# Designing a nanobody against an Hpt domain

The target is an Hpt domain-containing protein from Enterobacteriaceae. The site is mostly helical and combines hydrophobic residues (Val16, Leu17, Leu24, Leu68) with charged ones (Arg13, Asp31, Glu35, Asp39, Arg61).

Target sequence: MSETSRAAFDEKRLAVLAQGNRSLMLTALRDAQRENRRDLEAARVAAREENYPSVKHHIHRLNGTAQLLGANELVNIAQRLEDRLPDAISTTELINVLDQIESSLNKLEQSIECFQS

Starting nanobody: QVQLVETGGGLVQAGGSLRLSCAASGRTIDDYVYAWFRQAPGTEREFVALIFLYDFKIYADSVKGRFVISRDNDKNMAYLQMNSLKSEDTAIYYCGAFGFPPDTGDGPGDELFYWGQGTQVTVSS

Folding the sequences together gives this model.
């Protein structure tokens, strides 16, 4: 297998959690993406309101969901951001990192689409 | 070591409700997944619901909208609120807790699975 075929989530971990049930694995992936996008949007709203504790709350939730999926790129971005909240980041930097999170979610979505087919 | 004990099962009429509890003892498992599975006689074990960390929840399609999973980390507990019960919900319900120890390479204890003994739920028409 090449690096270009590596999934953006940990299929083995999901298989363990789902006890090999592919339909449950797909449900987990789809539900996680829905929650991740809800948390990202809530974090963006909170950032515009300069409510940095609320941003941290939503990033913490997103980080946990990403850890469950083994989405390591997303975990790394979310964890670094979470460690800097609420005090150690400017609004401009925060928005840039939220954009990076969105890009990582888009890559994860593509991996999920490949897993479905 | 973690031990899981389910309670709250019983006999209920269709359309009724039950609340299952899963008590974890031994140590805190705030970073574990709690999950509910069920098994009716002559069938394979079926996933019902799971909850991870704060409020990330996944439900089987057959129970979505009727069942609600929750957890209380202060009490080391998980719950399954079962509403609008149907006869096909009759099964033994098992609580599971699943964790992955911190990555230390290939060391022992990379995977921890815990299961309760199960509690019977019977839905009569």
């Amino acid at each position: 297998m090449s690096e270009t075929s590596r999934a953006a989530f940990d299929e083995k971990r999901l298989a363990v959690l789902a006890q090999g049930n592919r339909s449950l694995m797909l449900t987990a992936l789809r539900d996680a993406q829905r929650e991740n996008r809800r948390d990202l949007e809530a974090a963006r709203v909170a950032a515009r309101e300069e409510n940095y504790p609320s941003v941290k709350h939503h990033i913490h939730r997103l980080n946990g969901t990403a850890q469950l999926l083994g989405a390591n790129e997303l975990v790394n971005i979310a964890q670094r951001l979470e460690d800097r909240l609420p005090d150690a980041i400017s609004t401009t930097e925060l928005i840039n990192v939220l954009d990076q999170i969105e890009s990582s979610l888009n890559k994860l979505e593509q991996s999920i689409e490949c897993f479905q087919s | 070591q973690v031990q899981l004990v389910e309670t709250g099962g019983g006999l209920v009429q269709a359309g009724g409700s039950l609340r299952l509890s899963c008590a974890a003892s031994g140590r805190t498992i705030d970073d574990y997944v709690y999950a509910w599975f069920r098994q009716a006689p002559g069938t394979e074990r079926e996933f019902v619901a799971l909850i991870f960390l704060y409020d990330f929840k996944i439900y089987a399609d057959s129970v979505k909208g009727r069942f609600v999973i929750s957890r209380d980390n202060d009490k080391n507990m998980a719950y399954l609120q079962m509403n609008s019960l149907k006869s096909e919900d009759t099964a033994i319900y098992y609580c599971g807790a699943f964790g992955f120890p911190p990555d230390t390479g290939d060391g022992p204890g990379d995977e921890l699975f815990y299961w309760g003994q199960g509690t019977q739920v019977t839905v009569s028409s």

Numbering is sequential along each chain, not an antibody scheme, and mutations are always in the binder. All structures and binding outcomes are predictions, with no measurements behind them.

## The CDR2 face

Step 1 is Phe56→Tyr + Ile58→Tyr. Phe56 rests against target Asp31, Ala32, Glu35, Thr65 and Leu68, and Ile58 against target Ala28. The variant shows reduced predicted binding relative to the starting design, which remains the running best. No reliable pose emerges, so crowding by the larger side chains is only a guess.

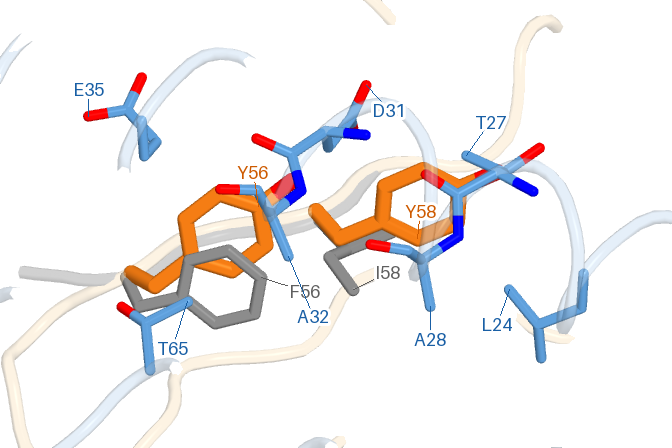
Phe56→Tyr + Ile58→Tyr overlaid on the earlier pose near target Ala28, Glu35 and Thr65, with old side chains gray, new ones orange and target residues blue. Here and below, any dashes link polar atoms that lie close in one sampled model; the description keeps to bonds found in a majority of the models.

Step 2 is Leu53→Arg + Tyr54→Glu. Leu53 touches target Gly64, while Tyr54 lies against target His60 and Arg61 and hydrogen-bonds to the histidine. Following these mutations, the target is expected to be bound better, and both are kept. Arg53 hydrogen-bonds to target Thr65 and the Arg61 backbone, Glu54 has no lasting contact, and binder Asp55 gains a salt bridge to Arg61. These polar links plausibly outweigh the repulsion between the two arginines.

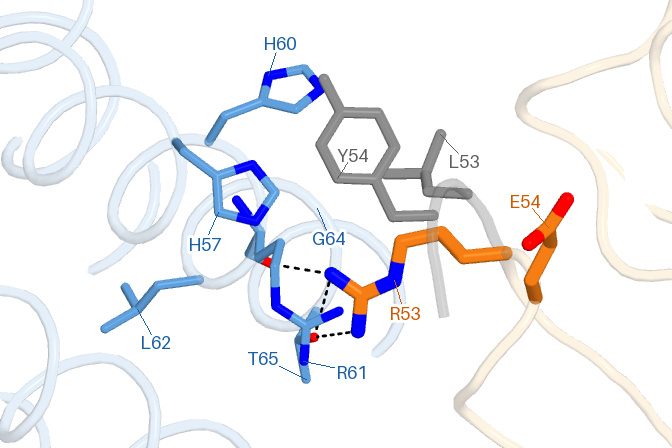
Leu53→Arg + Tyr54→Glu beside target His60, Arg61, Gly64 and Thr65.

Step 3 is Leu50→Ala + Asp55→Gly + Ile58→Val. Leu50 touches target Leu17, Asp55 pairs with target Arg61, and Ile58 meets target Thr27 and Ala28. Grafting these onto the running best greatly loosens its predicted grip. The variant has no dependable pose; trimming two hydrophobic side chains while removing a salt bridge probably costs too much.

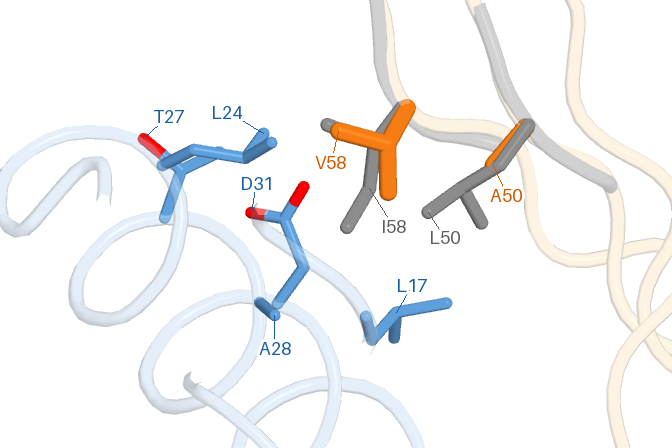
Leu50→Ala and Ile58→Val overlaid on the earlier pose near target Leu17, Thr27 and Ala28.

## CDR3 and the patch around target Val16

Step 4 is Asp31→Asn + Phe100→Leu + Pro101→Lys. Binder Asp31 has no stable contact, Phe100 lies on target Arg13 and Leu17, and Pro101 grazes Arg13. The set is predicted to be strongly beneficial and is carried forward. Leu100 turns to target Leu68, binder Phe98 gains target Arg13 and Val16, and Asn31 and Lys101 contribute little directly. The loop may be seated better, though no single mutation can be credited.

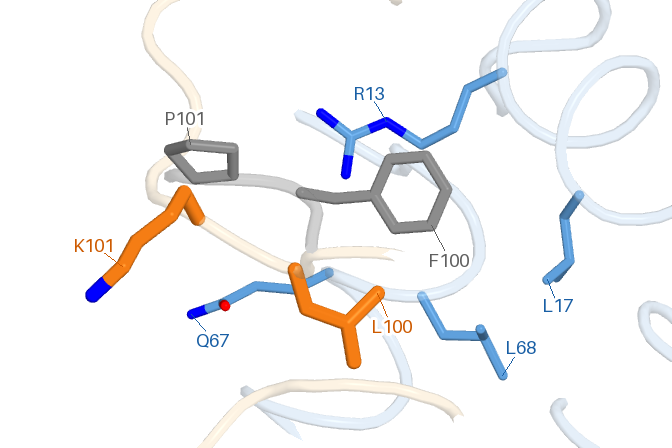
Phe100→Leu + Pro101→Lys with target Arg13, Leu17, Gln67 and Leu68.

Step 5 is Phe52→Leu + Phe113→Tyr. Phe52 contacts target Gly64 and Leu68, and Phe113 covers target Val16 and Leu17. The computed verdict is an improved binder, which becomes the running best. Tyr113 keeps that packing, reaches target Gln19 and hydrogen-bonds to the Leu17 backbone, a likely benefit of its hydroxyl. Leu52 settles on target Thr65, which Phe56 also gains and Arg53 releases, and the Gly99 backbone bonds to target Arg13.

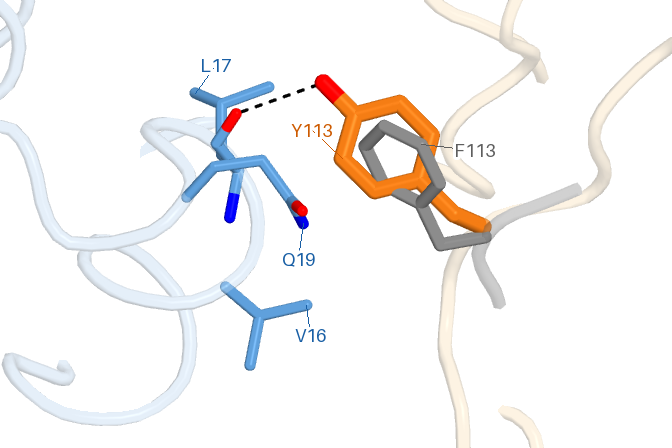
Phe113→Tyr with target Val16, Leu17 and Gln19.

Step 6 is Phe98→Met + Leu112→Phe. Phe98 spans target Arg13, Val16 and Leu17, and Leu112 also touches Val16. The variant shows sharply reduced predicted binding, and the running best stands. Neither new residue holds Val16, and Tyr113 loses target Gln19. Flexible methionine may cover this patch less well than a flat ring.

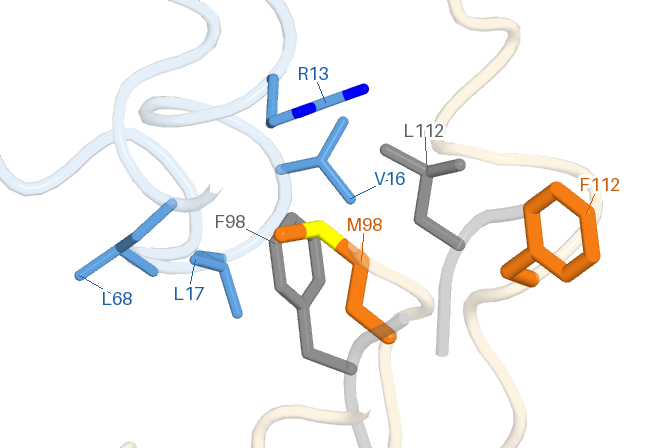
Phe98→Met + Leu112→Phe near target Arg13, Val16 and Leu17.

Step 7 is Gly107→Thr + Glu111→Leu, at positions with no persistent target contact. Following these mutations, the target is expected to be bound far worse. Leu111 reaches target Arg13 and Val16 and Thr107 brushes target Asn72, but Phe98 loses Arg13 and Tyr113 its backbone hydrogen bond. The loop may need a conformation that glycine allows.

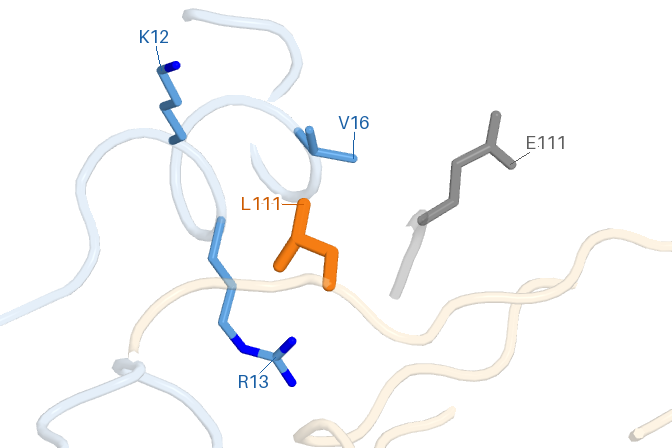
Glu111→Leu near target Lys12, Arg13 and Val16, with the old binder overlaid on the new pose.

Step 8 is Asp103→Gly + Leu112→Arg. Asp103 has no regular partner, and Leu112 sits on target Val16. Grafting the pair onto the running best leaves its predicted grip about the same, so it is not adopted. Gly103 stays clear, Arg112 only skims Val16, and Tyr113 slips off that residue. Full coverage of Val16 seems dispensable.

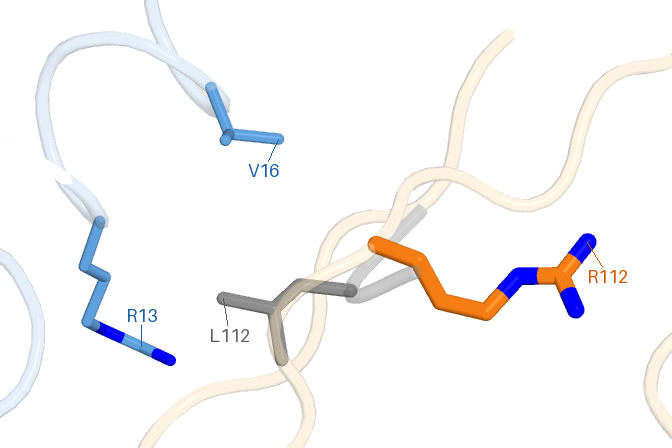
Leu112→Arg near target Arg13 and Val16.

Step 9 is Pro108→Ser + Glu111→Leu + Leu112→Arg. Of the old residues, only Leu112 steadily touches the target, at Val16. The combination is likely neutral for predicted binding and is set aside. Leu111 lies on target Lys12 and Arg13, while Arg112 and Tyr113 behave as in step 8. Since Leu111 is tolerated here, suspicion for step 7 falls on Gly107→Thr.

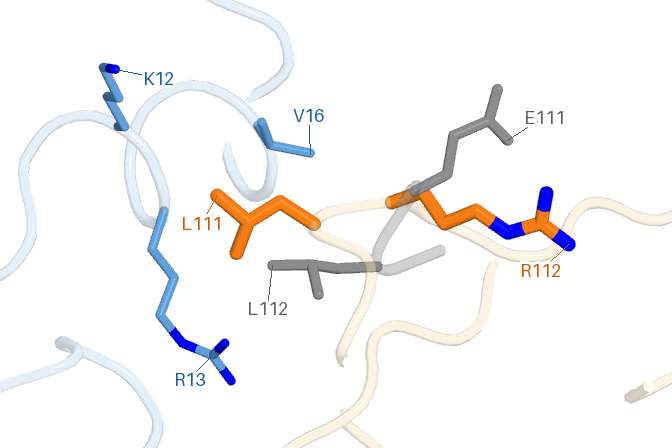
Glu111→Leu + Leu112→Arg beside target Lys12, Arg13 and Val16.

Step 10 is Asp106→Glu + Leu112→Arg. Asp106 has no settled contact, and Leu112 again starts on target Val16. The computed verdict is a roughly equivalent binder, leaving the running best in place. Neither new side chain engages the target, which suggests that both positions are peripheral.

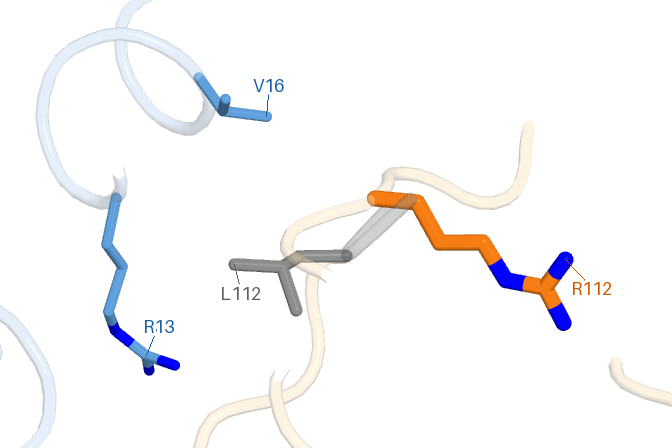
Leu112→Arg with target Arg13 and Val16.

## Across both loops

Step 11 is Phe56→Val + Phe98→Tyr. Phe56 lies between target Asp31, Ala32, Glu35, Thr65 and Leu68, and Phe98 on target Arg13, Val16 and Leu17. The variant shows greatly reduced predicted binding. Without a credible pose the cause is uncertain: valine may leave a gap, or the added hydroxyl may not fit.

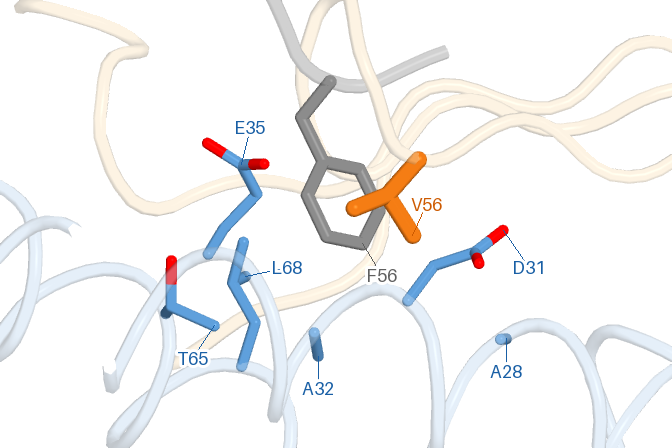
Phe56→Val among target Asp31, Ala32, Glu35, Thr65 and Leu68.

Step 12 is Arg53→Tyr + Leu100→Gln. In the running best, Arg53 forms a salt bridge with target Asp39 and leans on Arg61. Leu100 meets target Gln67 and Leu68, with its backbone bonded to Arg13. Following these mutations, the target is expected to be bound much worse. Tyr53 holds Arg61 but lacks the charge for Asp39, polar Gln100 leaves Leu68, and Phe98 loses Arg13 and Val16. Either mutation could be responsible.

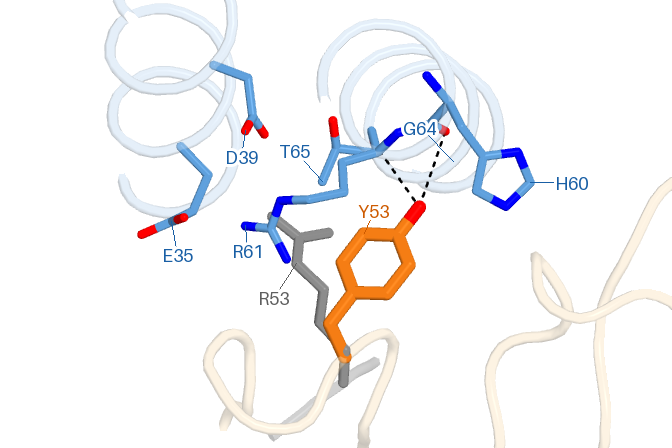
Arg53→Tyr near target Glu35, Asp39 and Arg61.

Step 13 is Phe98→Leu + Leu112→Arg + Tyr113→Trp. Together the old residues cover target Arg13, Val16, Leu17 and Gln19, with Tyr113 bonded to the Leu17 backbone. Grafting these onto the running best severely loosens its predicted grip. Leu98 keeps only Arg13 and Trp113 only Val16, and a new salt bridge from binder Glu111 to Arg13 does not compensate. Arg112 is tolerated elsewhere, so losing hold of Leu17 and Gln19 is the likelier cause.

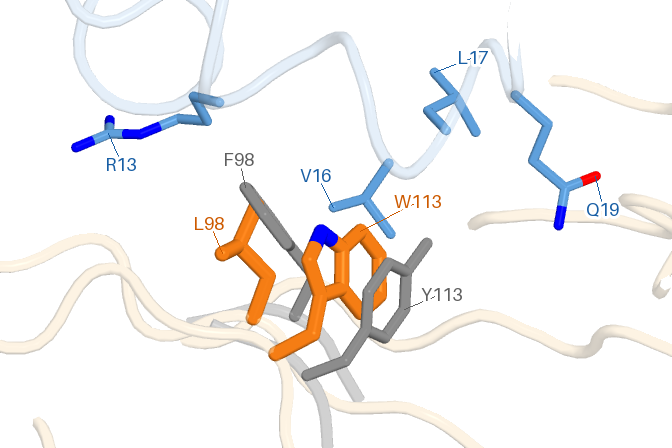
Phe98→Leu and Tyr113→Trp with target Arg13, Val16, Leu17 and Gln19.

Step 14 is Phe56→Trp + Lys101→Thr. Phe56 reaches from target Asp31, Ala32 and Glu35 across to Thr65 and Leu68, while Lys101 grazes target Arg13 and Gln67. The pair is predicted to be strongly detrimental. Thr101 makes the same glancing contacts, but Trp56 trades Thr65 for target Ala28, and Leu52 also loses Thr65. The larger ring probably fits poorly between the helices.

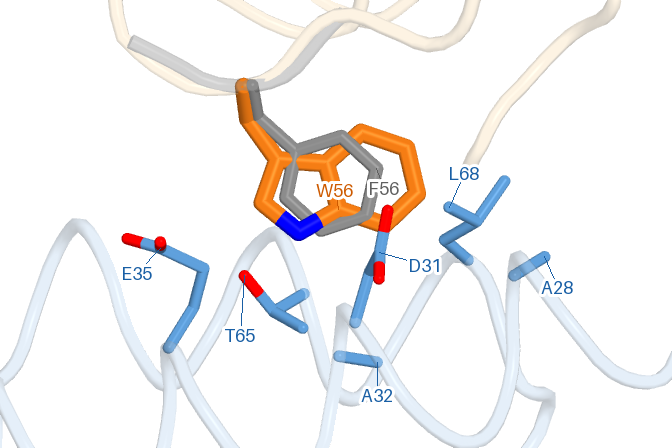
Phe56→Trp among target Ala28, Asp31, Glu35, Thr65 and Leu68.

Step 15 is Arg53→Gln + Phe98→Gln + Tyr113→Phe. Arg53 pairs with target Asp39, while the two rings cover target Arg13, Val16, Leu17 and Gln19. The computed verdict is a badly impaired binder. Gln53 retains only target Arg61, Gln98 hardly reaches Arg13, and Phe113 keeps Leu17 without the hydrogen bond. Both ends of the interface appear to suffer.

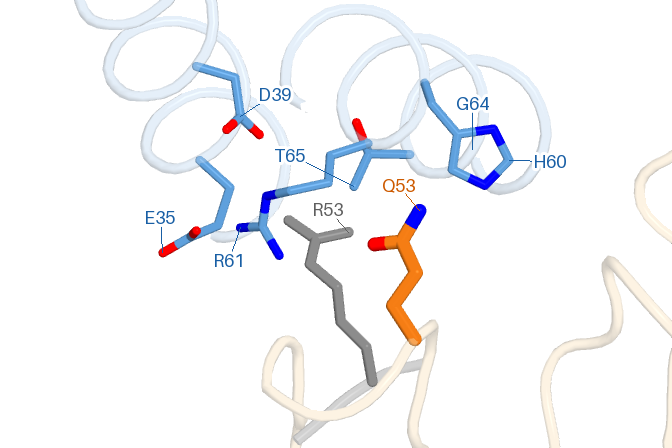
Arg53→Gln near target Glu35, Asp39 and Arg61.

Step 16 is Arg53→Lys + Ile58→Leu. Arg53 bridges to target Asp39, and Ile58 fits against target Leu24, Thr27 and Ala28. The variant shows much weaker predicted binding. Lys53 bonds to the target Arg61 backbone but misses Asp39, Leu58 shifts onto target Ala28 and Asp31, and CDR3 loses hydrogen bonds to target Arg13 and Leu17. Reach and branching seem to matter even when charge and hydrophobicity are preserved.

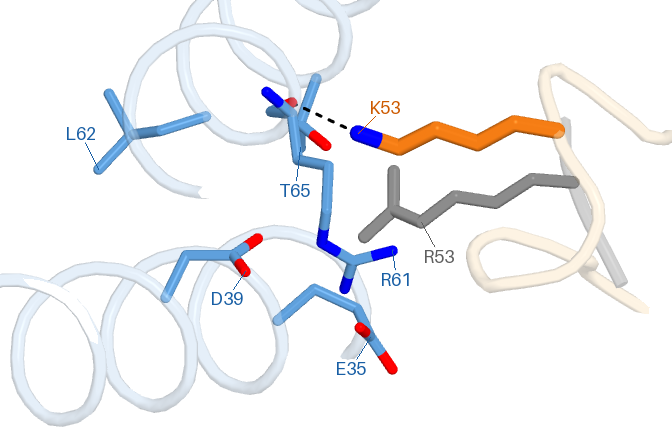
Arg53→Lys near target Glu35, Asp39 and Arg61.

## The whole interface

The overall best is the step 5 design, carrying Asp31→Asn + Phe52→Leu + Leu53→Arg + Tyr54→Glu + Phe100→Leu + Pro101→Lys + Phe113→Tyr. It is predicted to bind far better than the start, with a confidently modelled interface.

Final nanobody: QVQLVETGGGLVQAGGSLRLSCAASGRTIDNYVYAWFRQAPGTEREFVALILREDFKIYADSVKGRFVISRDNDKNMAYLQMNSLKSEDTAIYYCGAFGLKPDTGDGPGDELYYWGQGTQVTVSS

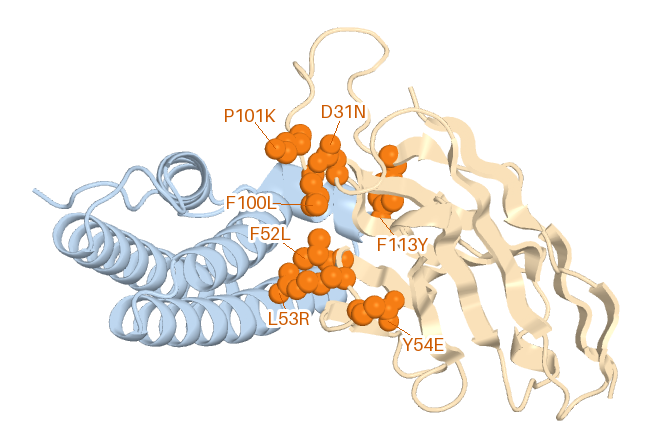
The final complex, with the target pale blue, the binder pale orange and side chains that differ from the start as orange spheres.

The predictions favor two hydrophobic anchors supported by polar links, although mutations always come in groups and individual roles are inferred. In CDR2, they favor Phe56 between the helices, branched Ile58 on target Leu24, Thr27 and Ala28, and Leu52 on target Thr65. Beside these, Arg53 pairs with target Asp39 and Asp55 with target Arg61.

In CDR3, they favor Phe98 across target Arg13, Val16 and Leu17, aliphatic Leu100 on target Leu68, and Tyr113 for both packing and a hydrogen bond to the target Leu17 backbone. Framework Phe37 and Trp115 flank target Gln19, and Phe47 covers target Leu24.

Binder positions 103, 106, 108, 111 and 112 accept some changes without predicted gain. The predictions argue against resizing Phe56 or Ile58, replacing Phe98 or Arg53 even with close relatives, making position 100 polar, giving up the Tyr113 hydrogen bond and, more tentatively, adding a side chain at Gly107.